The target is an RNA-binding S4 domain-containing protein from Sphingomonadales.

Target sequence: MSSGGSGESQRVDKFLWFSRLTKTRGEAQALAESRRLRIDGRVVSRPSALVRPGSVLAFTRFGKVRIVRVDILPTRRGSATDSQLLYSDLTQD

Starting nanobody, numbered sequentially along the chain: QLQLVESGGGLVQAGGSMRLSCAASRNIRNYILGWHRQAPGKQRELVAKIDNYSAEYADSVKGRFTISRDNTKNTVYLQMNSLKVEDTAVYYCAAADYRTSEVYWGQGTQVTVSS

Computed backbone of the complex, before any changes:
Amino acid sequence: MSSGGSGESQRVDKFLWFSRLTKTRGEAQALAESRRLRIDGRVVSRPSALVRPGSVLAFTRFGKVRIVRVDILPTRRGSATDSQLLYSDLTQD
Amino acid sequence: QLQLVESGGGLVQAGGSMRLSCAASRNIRNYILGWHRQAPGKQRELVAKIDNYSAEYADSVKGRFTISRDNTKNTVYLQMNSLKVEDTAVYYCAAADYRTSEVYWGQGTQVTVSS
């Protein structure tokens, strides 16, 4: 038994930055603070809002909507190539 | 430590088919599996990935390539149909650990599509 009953979670600003969905953590924080980010359909206002494997994120960058499902919670900001395995892009499906 | 070994690459004519296999040294149930490719002078790009629920494909291969996994054989496959010269690349198997986020890579297998 590794963790408590709800499983592991991560701040959404860290997830977005670590998985290279934003170029900076500040950009991720701004998305949340400006209410341009939804987690599982709900608008969030705090960069500290939590995501888990299976969480669905919707946000707008540069006028385009991105919809992704969290697959793996990264422990660091990895390479762009590695990061493509951490989420599923649902925008065009 | 997870080891991945690709096989099945080689020379194929355009329009043909090829199946790549990637054998893992350990149980793959706790990994997201993927295939990437790298053509000369280009960056490595995701081709397909598969988790326990669904598969995702690059736009350039949708409808032509199918990723699948066999957890009992610890193997992931890439079925490539209707191959085009632009599919020529070294294809790499990758696995991402759900718990640690560590990503493991195979050595790559060359796929060459001739016209």

All structures and binding changes described here come from computation, and none has been checked by measurement.

It is through D51Q/A96Y that the binder is first modified, and its predicted affinity falls sharply. In the starting design, CDR2 Asp51 forms a salt bridge with target Arg69 while sitting near the like-charged Asp71, and CDR3 Ala96 rests against target Leu85. The variant has no reliable modelled placement. Losing the salt bridge or crowding Leu85 with a tyrosine could each be responsible. The starting design remains the running best.

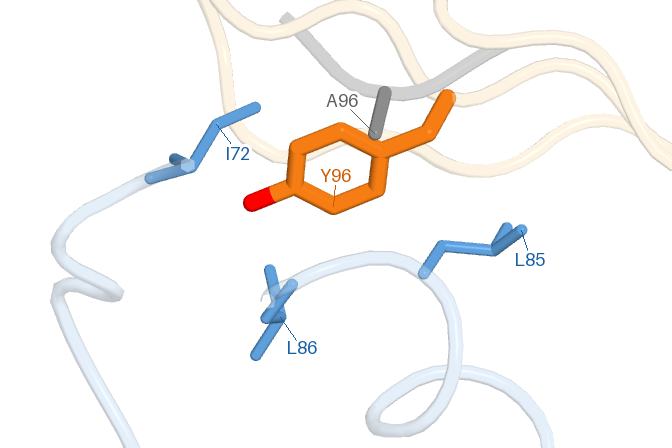
A96Y, with the old side chain in gray, the new one in orange, and target Ile72, Leu85 and Leu86 in blue. Dashes in these pictures mark polar contacts in a single prediction; some don't hold up in repeat predictions, and the text doesn't count them.

T100Y/S101Y renders the binder much less potent in predicted binding. In CDR3, Thr100 only grazes target Thr75, whereas Ser101 lies against Pro74 and hydrogen bonds to both the backbone and side chain of Thr75. No convincing complex emerges with the tyrosines, perhaps because two large rings cannot fit where the loops approach each other.

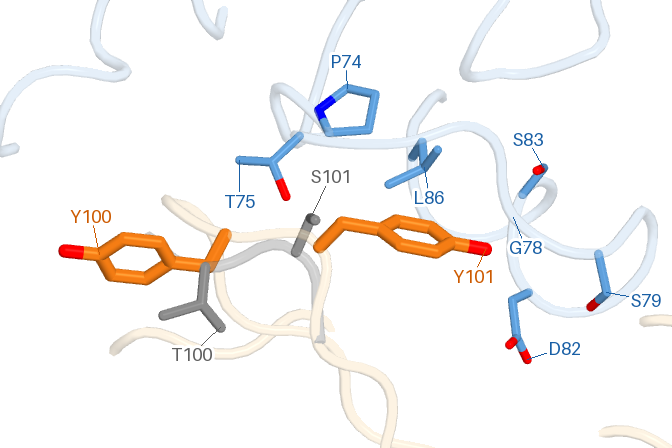
T100Y/S101Y beside target Pro74, Thr75, Asp82 and Leu86.

With Y98L/V103L in place, the target is predicted to be engaged far worse than by the running best. These CDR3 positions originally supply two packing contacts, Tyr98 with target Ile72 and Val103 with target Asp82. Leucine is hydrophobic but changes the shape at both sites, and the modelled arrangement is too uncertain to show which matters.

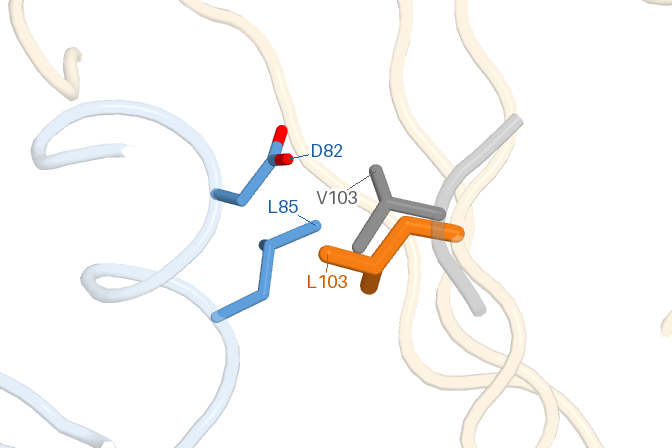
The V103L substitution of this pair, with target Asp82 and Leu85.

Predicted binding after V103L alone: greatly reduced. Again the binder finds no dependable placement, so this substitution is damaging even with Tyr98 intact. Leucine reaches farther than valine and branches one carbon later, which suggests that the space against the target helix at Asp82 suits a compact side chain.

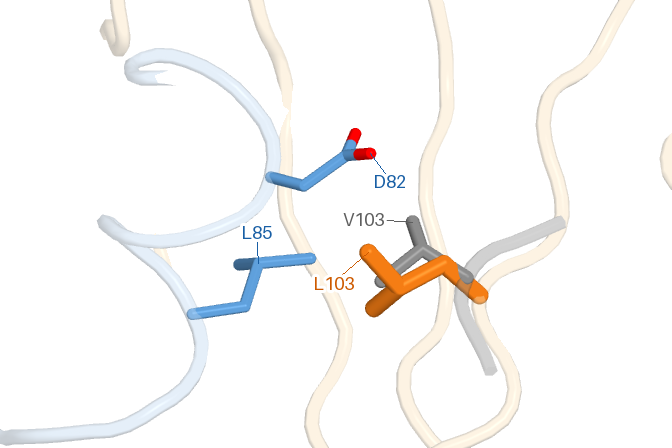
V103L on its own, next to target Asp82 and Leu85.

The I32M/Y98F design is assessed next, and its predicted binding is stronger than that of the running best. CDR1 Ile32 touches target Asp71 and Ile72, while Met32 keeps only the Asp71 contact. Binder Phe98 sits against Ile72 as the tyrosine did. A flexible methionine or a less polar ring may fit this patch better, but the contacts show no obvious gain and cannot divide the credit. Both substitutions carry forward.

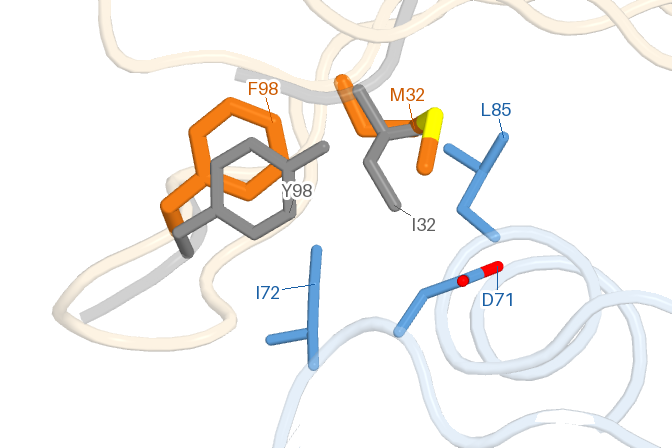
I32M/Y98F with target Asp71, Ile72 and Leu85.

The binder is then modified through K49S/E56Y, and its computed affinity drops steeply. CDR2 Lys49 forms a salt bridge with target Asp71, hydrogen bonds to the backbone of Gln84 and Tyr87, and lies along Leu85 and Ser88. Binder Glu56 also touches Ser88 and hydrogen bonds to it. The variant cannot be positioned with confidence. A short, neutral serine is unlikely to replace the lysine's network, though Tyr56 may share the blame.

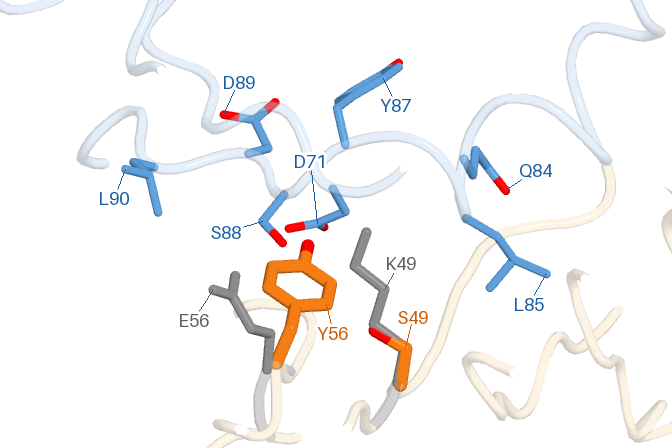
K49S/E56Y laid onto the earlier design's pose, with target Asp71, Gln84, Tyr87 and Ser88.

S101G makes the binder more potent in predicted binding and gives the new running best. Gly101 gives up the serine's hydrogen bonds to target Thr75 and only brushes Ile72, Leu73, Pro74 and Leu86. Meanwhile, binder Thr100 gains a backbone-to-backbone hydrogen bond with Thr75, and Glu56 loses its packing against target Ser88. Glycine may let CDR3 settle so that its main chain pairs with the target loop.

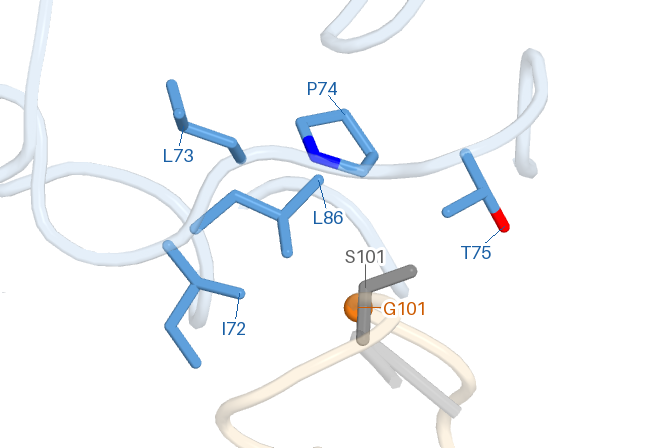
S101G among target Ile72, Leu73, Pro74, Thr75 and Leu86.

With E56V/D97E added, the target is expected to be engaged better than by the running best. Binder Glu56 at this stage has a salt bridge with target Arg69 and a hydrogen bond to Ser88, and Val56 merely skims both. CDR3 position 97 hardly reaches target Ile72 with either acid. Binder Val103 gains packing against target Leu85, which might offset the lost polar contacts, but the improvement is not clearly explained. Both substitutions are kept.

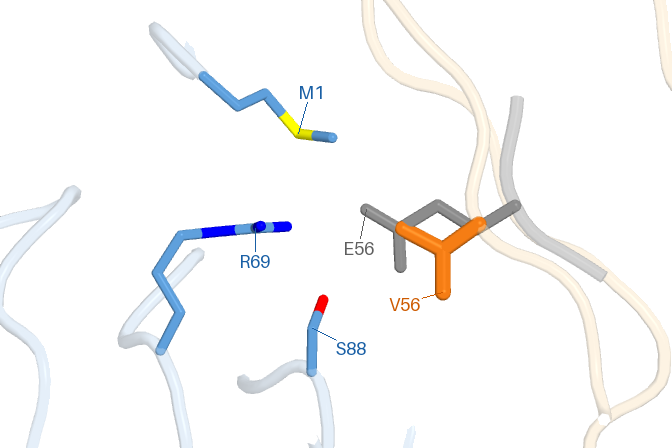
E56V near target Met1, Arg69 and Ser88.

Computed binding after G101D/V103K: much reduced. Binder Gly101 sits lightly against a mostly nonpolar group of target residues, and Val103 now contacts both Asp82 and Leu85. No trustworthy complex is obtained for the variant. Lysine might look like a partner for target Asp82, but larger, charged side chains are probably costly to bury here.

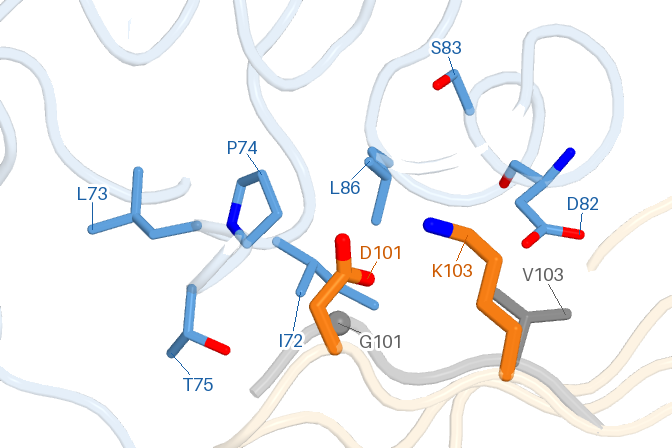
G101D/V103K overlaid on the earlier design's pose, with target Ile72, Pro74, Asp82 and Leu86.

For the G34I/F98P design, predicted binding is far weaker than that of the running best. CDR1 Gly34 just reaches target Leu85, while binder Phe98 lies against target Ser3 and Ile72. The new contacts are unresolved. Isoleucine adds bulk where there was no side chain, and proline removes the aromatic ring while restricting the CDR3 backbone, so either could spoil the fit.

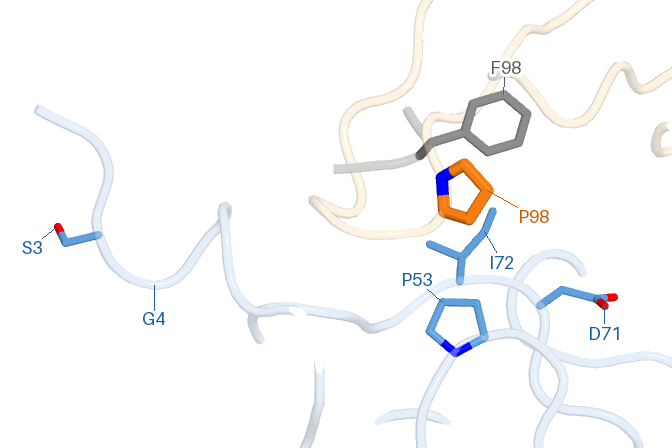
F98P with target Ser3, Gly4, Asp71 and Ile72.

It is through E102D that the binder is next altered, and its predicted affinity holds about steady. The shorter CDR3 acid keeps the salt bridge with target Arg76, although binder Thr100 loses its packing against Thr75. Charge seems to matter more than reach at this position. With no clear gain, the running best keeps Glu102.

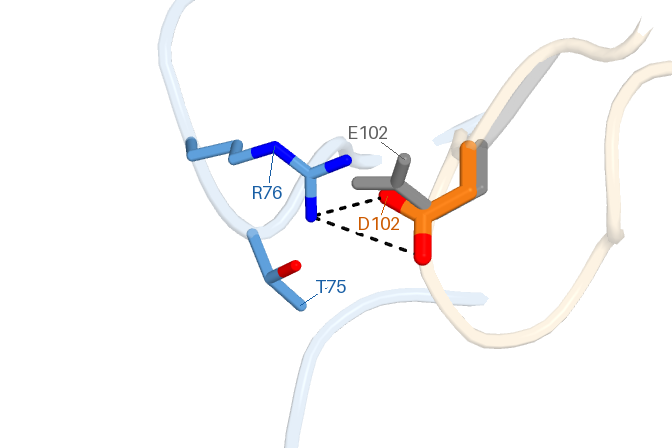
E102D beside target Thr75 and Arg76.

A96S/R99I leaves the binder far less potent in modelled binding. Binder Ser96 still meets target Leu85. CDR3 Ile99 retains the arginine's faint contacts with target Leu73 and Thr75 and adds equally faint ones with Ser6 and Gly7. These small differences do not explain the loss. A hydroxyl against leucine or an exposed hydrophobic residue in the loop could be unfavorable.

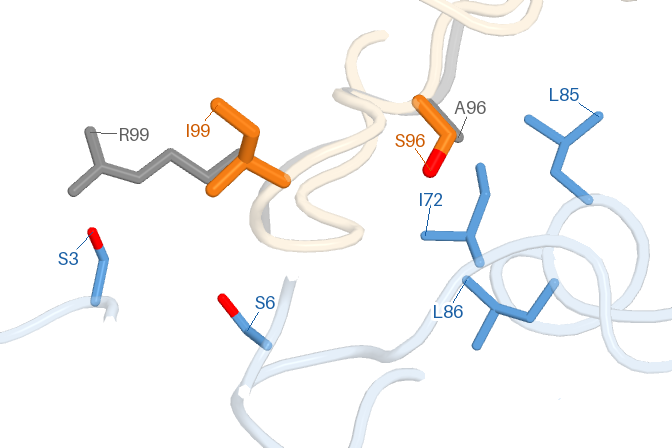
A96S/R99I with target Ser6, Ile72, Leu85 and Leu86.

With Y53P/A96M in place, predicted engagement of the target is much worse than for the running best. CDR2 Tyr53 has only a glancing contact with target Ser2, and Pro53 has no consistent partner. Met96 extends beyond target Leu85 to Ile72 and Leu86, and binder Lys49 gains a hydrogen bond to the Leu85 backbone. More contact need not mean a better fit: methionine may crowd the site, or proline may distort CDR2.

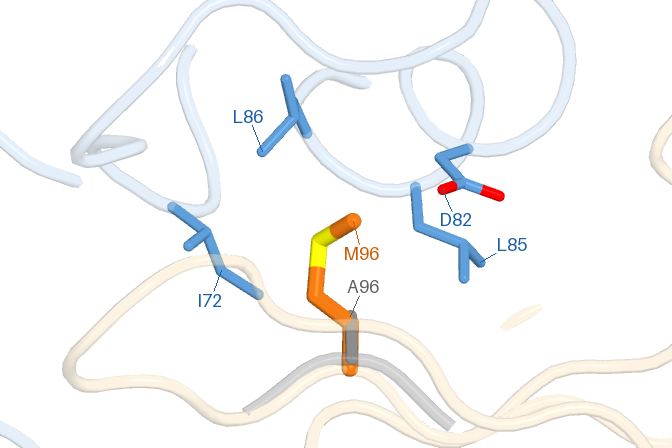
A96M among target Ile72, Asp82, Leu85 and Leu86.

Expected binding after G34M: sharply reduced. Met34 presses on target Leu85, which glycine scarcely reached, but contacts shift around it. Binder Met32 loses target Asp71, His36 loses its hydrogen bond to Gln84, and Arg44 loses Thr81. Binder Trp105 gains contact with Leu85, while Lys49 ends up near the target's like-charged Arg69. The added side chain appears to wedge the binder out of its earlier alignment.

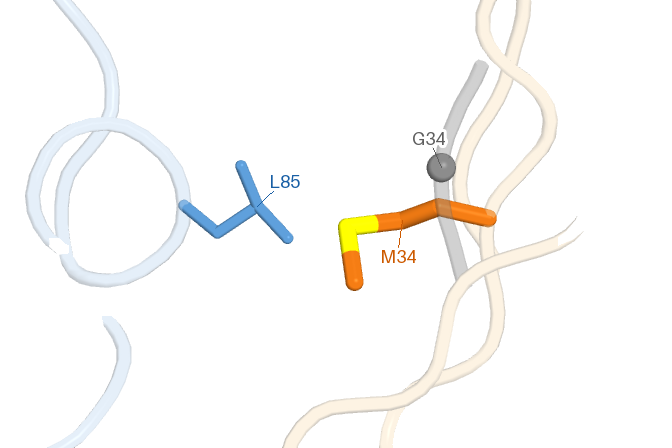
G34M next to target Leu85.

It is the K49F/S54G design that is assessed here, and its computed binding is far weaker than that of the running best. CDR2 Ser54 has no persistent target contact, whereas Lys49 links target Asp71 with Gln84, Tyr87 and Ser88. The variant yields no credible binding geometry. Phenylalanine cannot supply those polar interactions, making it the likelier cause, although glycine could also loosen CDR2.

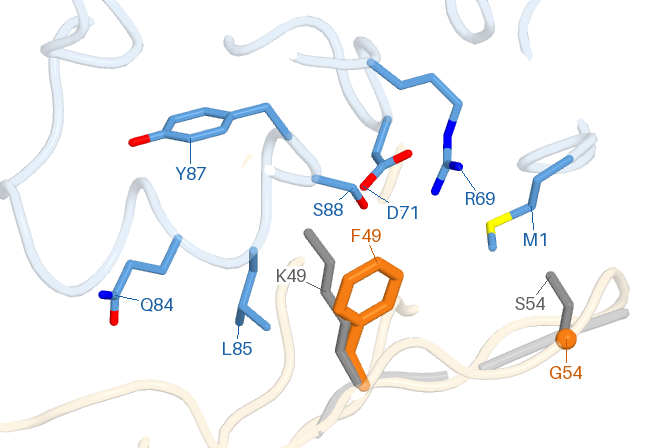
K49F/S54G placed on the earlier design's pose, with target Arg69, Asp71, Gln84, Tyr87 and Ser88.

The binder is modified through the reversion G101S, and its predicted affinity stays roughly level. Ser101 contacts target Pro74 and Leu86 and recovers its hydrogen bonds to Thr75, while binder Thr100 loses its packing and backbone pairing with that residue. These look like alternative ways of holding Thr75, so glycine's earlier advantage may depend on the surrounding sequence. The running best retains Gly101.

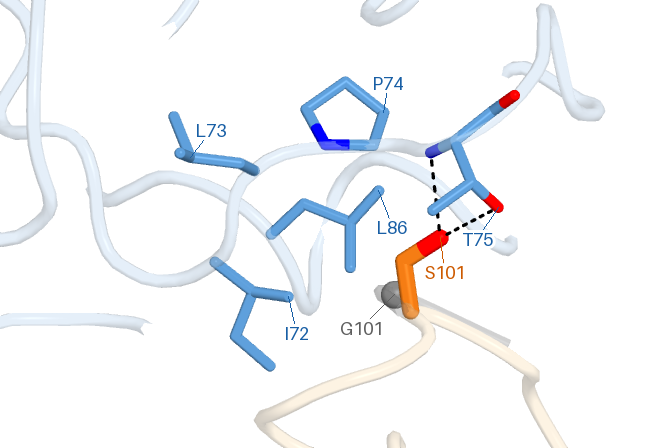
G101S with target Pro74, Thr75 and Leu86.

Y53D/T100L renders the binder much less potent in predicted binding. Binder Asp53 loses the tyrosine's slight touch on target Ser2. Leu100 keeps a hydrogen bond from its backbone to target Thr75, but loses the threonine's packing and backbone-to-backbone bond there. Binder Val103 also loses its contact with Leu85. A shifted CDR3 is a plausible cause, though the new charge at position 53 cannot be excluded.

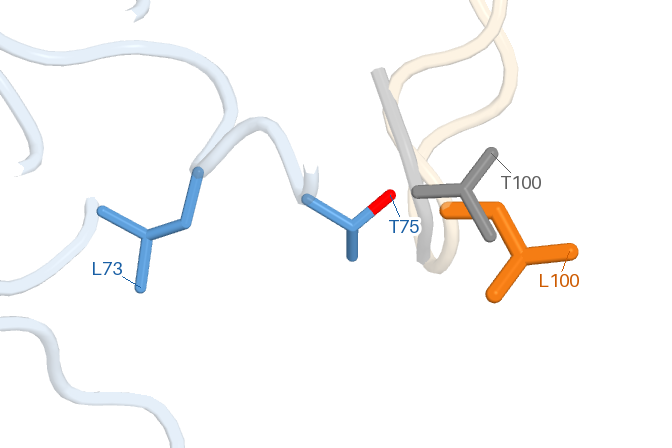
T100L beside target Leu73 and Thr75.

The best design overall carries I32M/E56V/D97E/Y98F/S101G. It has a confidently modelled interface and is predicted to bind far better than the starting nanobody.

Final sequence: QLQLVESGGGLVQAGGSMRLSCAASRNIRNYMLGWHRQAPGKQRELVAKIDNYSAVYADSVKGRFTISRDNTKNTVYLQMNSLKVEDTAVYYCAAAEFRTGEVYWGQGTQVTVSS

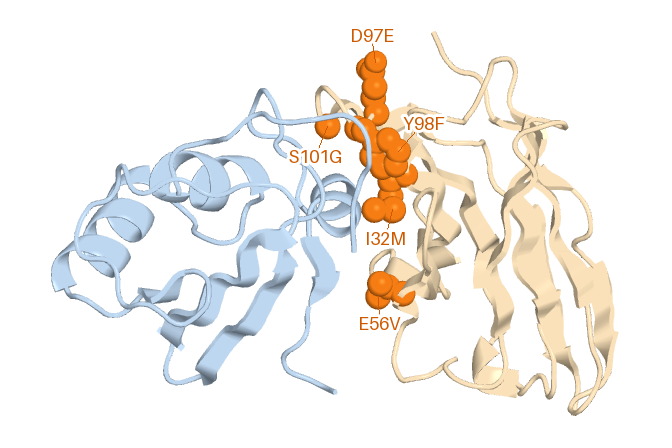
The whole final complex, with the target in pale blue, the binder in pale orange and the side chains that differ from the start as orange spheres.

Against this target, the predictions favor a binder that fits closely around the helix spanning Thr81 to Leu86. Framework His36, Arg44, Leu46 and Trp105 line that helix, and the binder residues near target Leu85 are best kept small: Gly34, Ala96 and Val103. Added bulk is unfavorable on its own at 34 and 103, whereas the evidence at 96 comes only from paired substitutions.

Around the helix, the predictions favor binder Lys49 to link target Asp71 with nearby backbone groups, and either acid at 102 to meet target Arg76. Target Thr75 is well served by binder Thr100 with glycine or serine at 101. Binder Met32 and Phe98 are favored as a pair against target Asp71 and Ile72, as are Val56 and Glu97 at the margins, for less evident reasons. The changes to avoid are crowding the helix and, on the evidence of paired substitutions, replacing Lys49, putting large or charged side chains at 101 and 103, enlarging Thr100, or introducing proline at 53 or 98.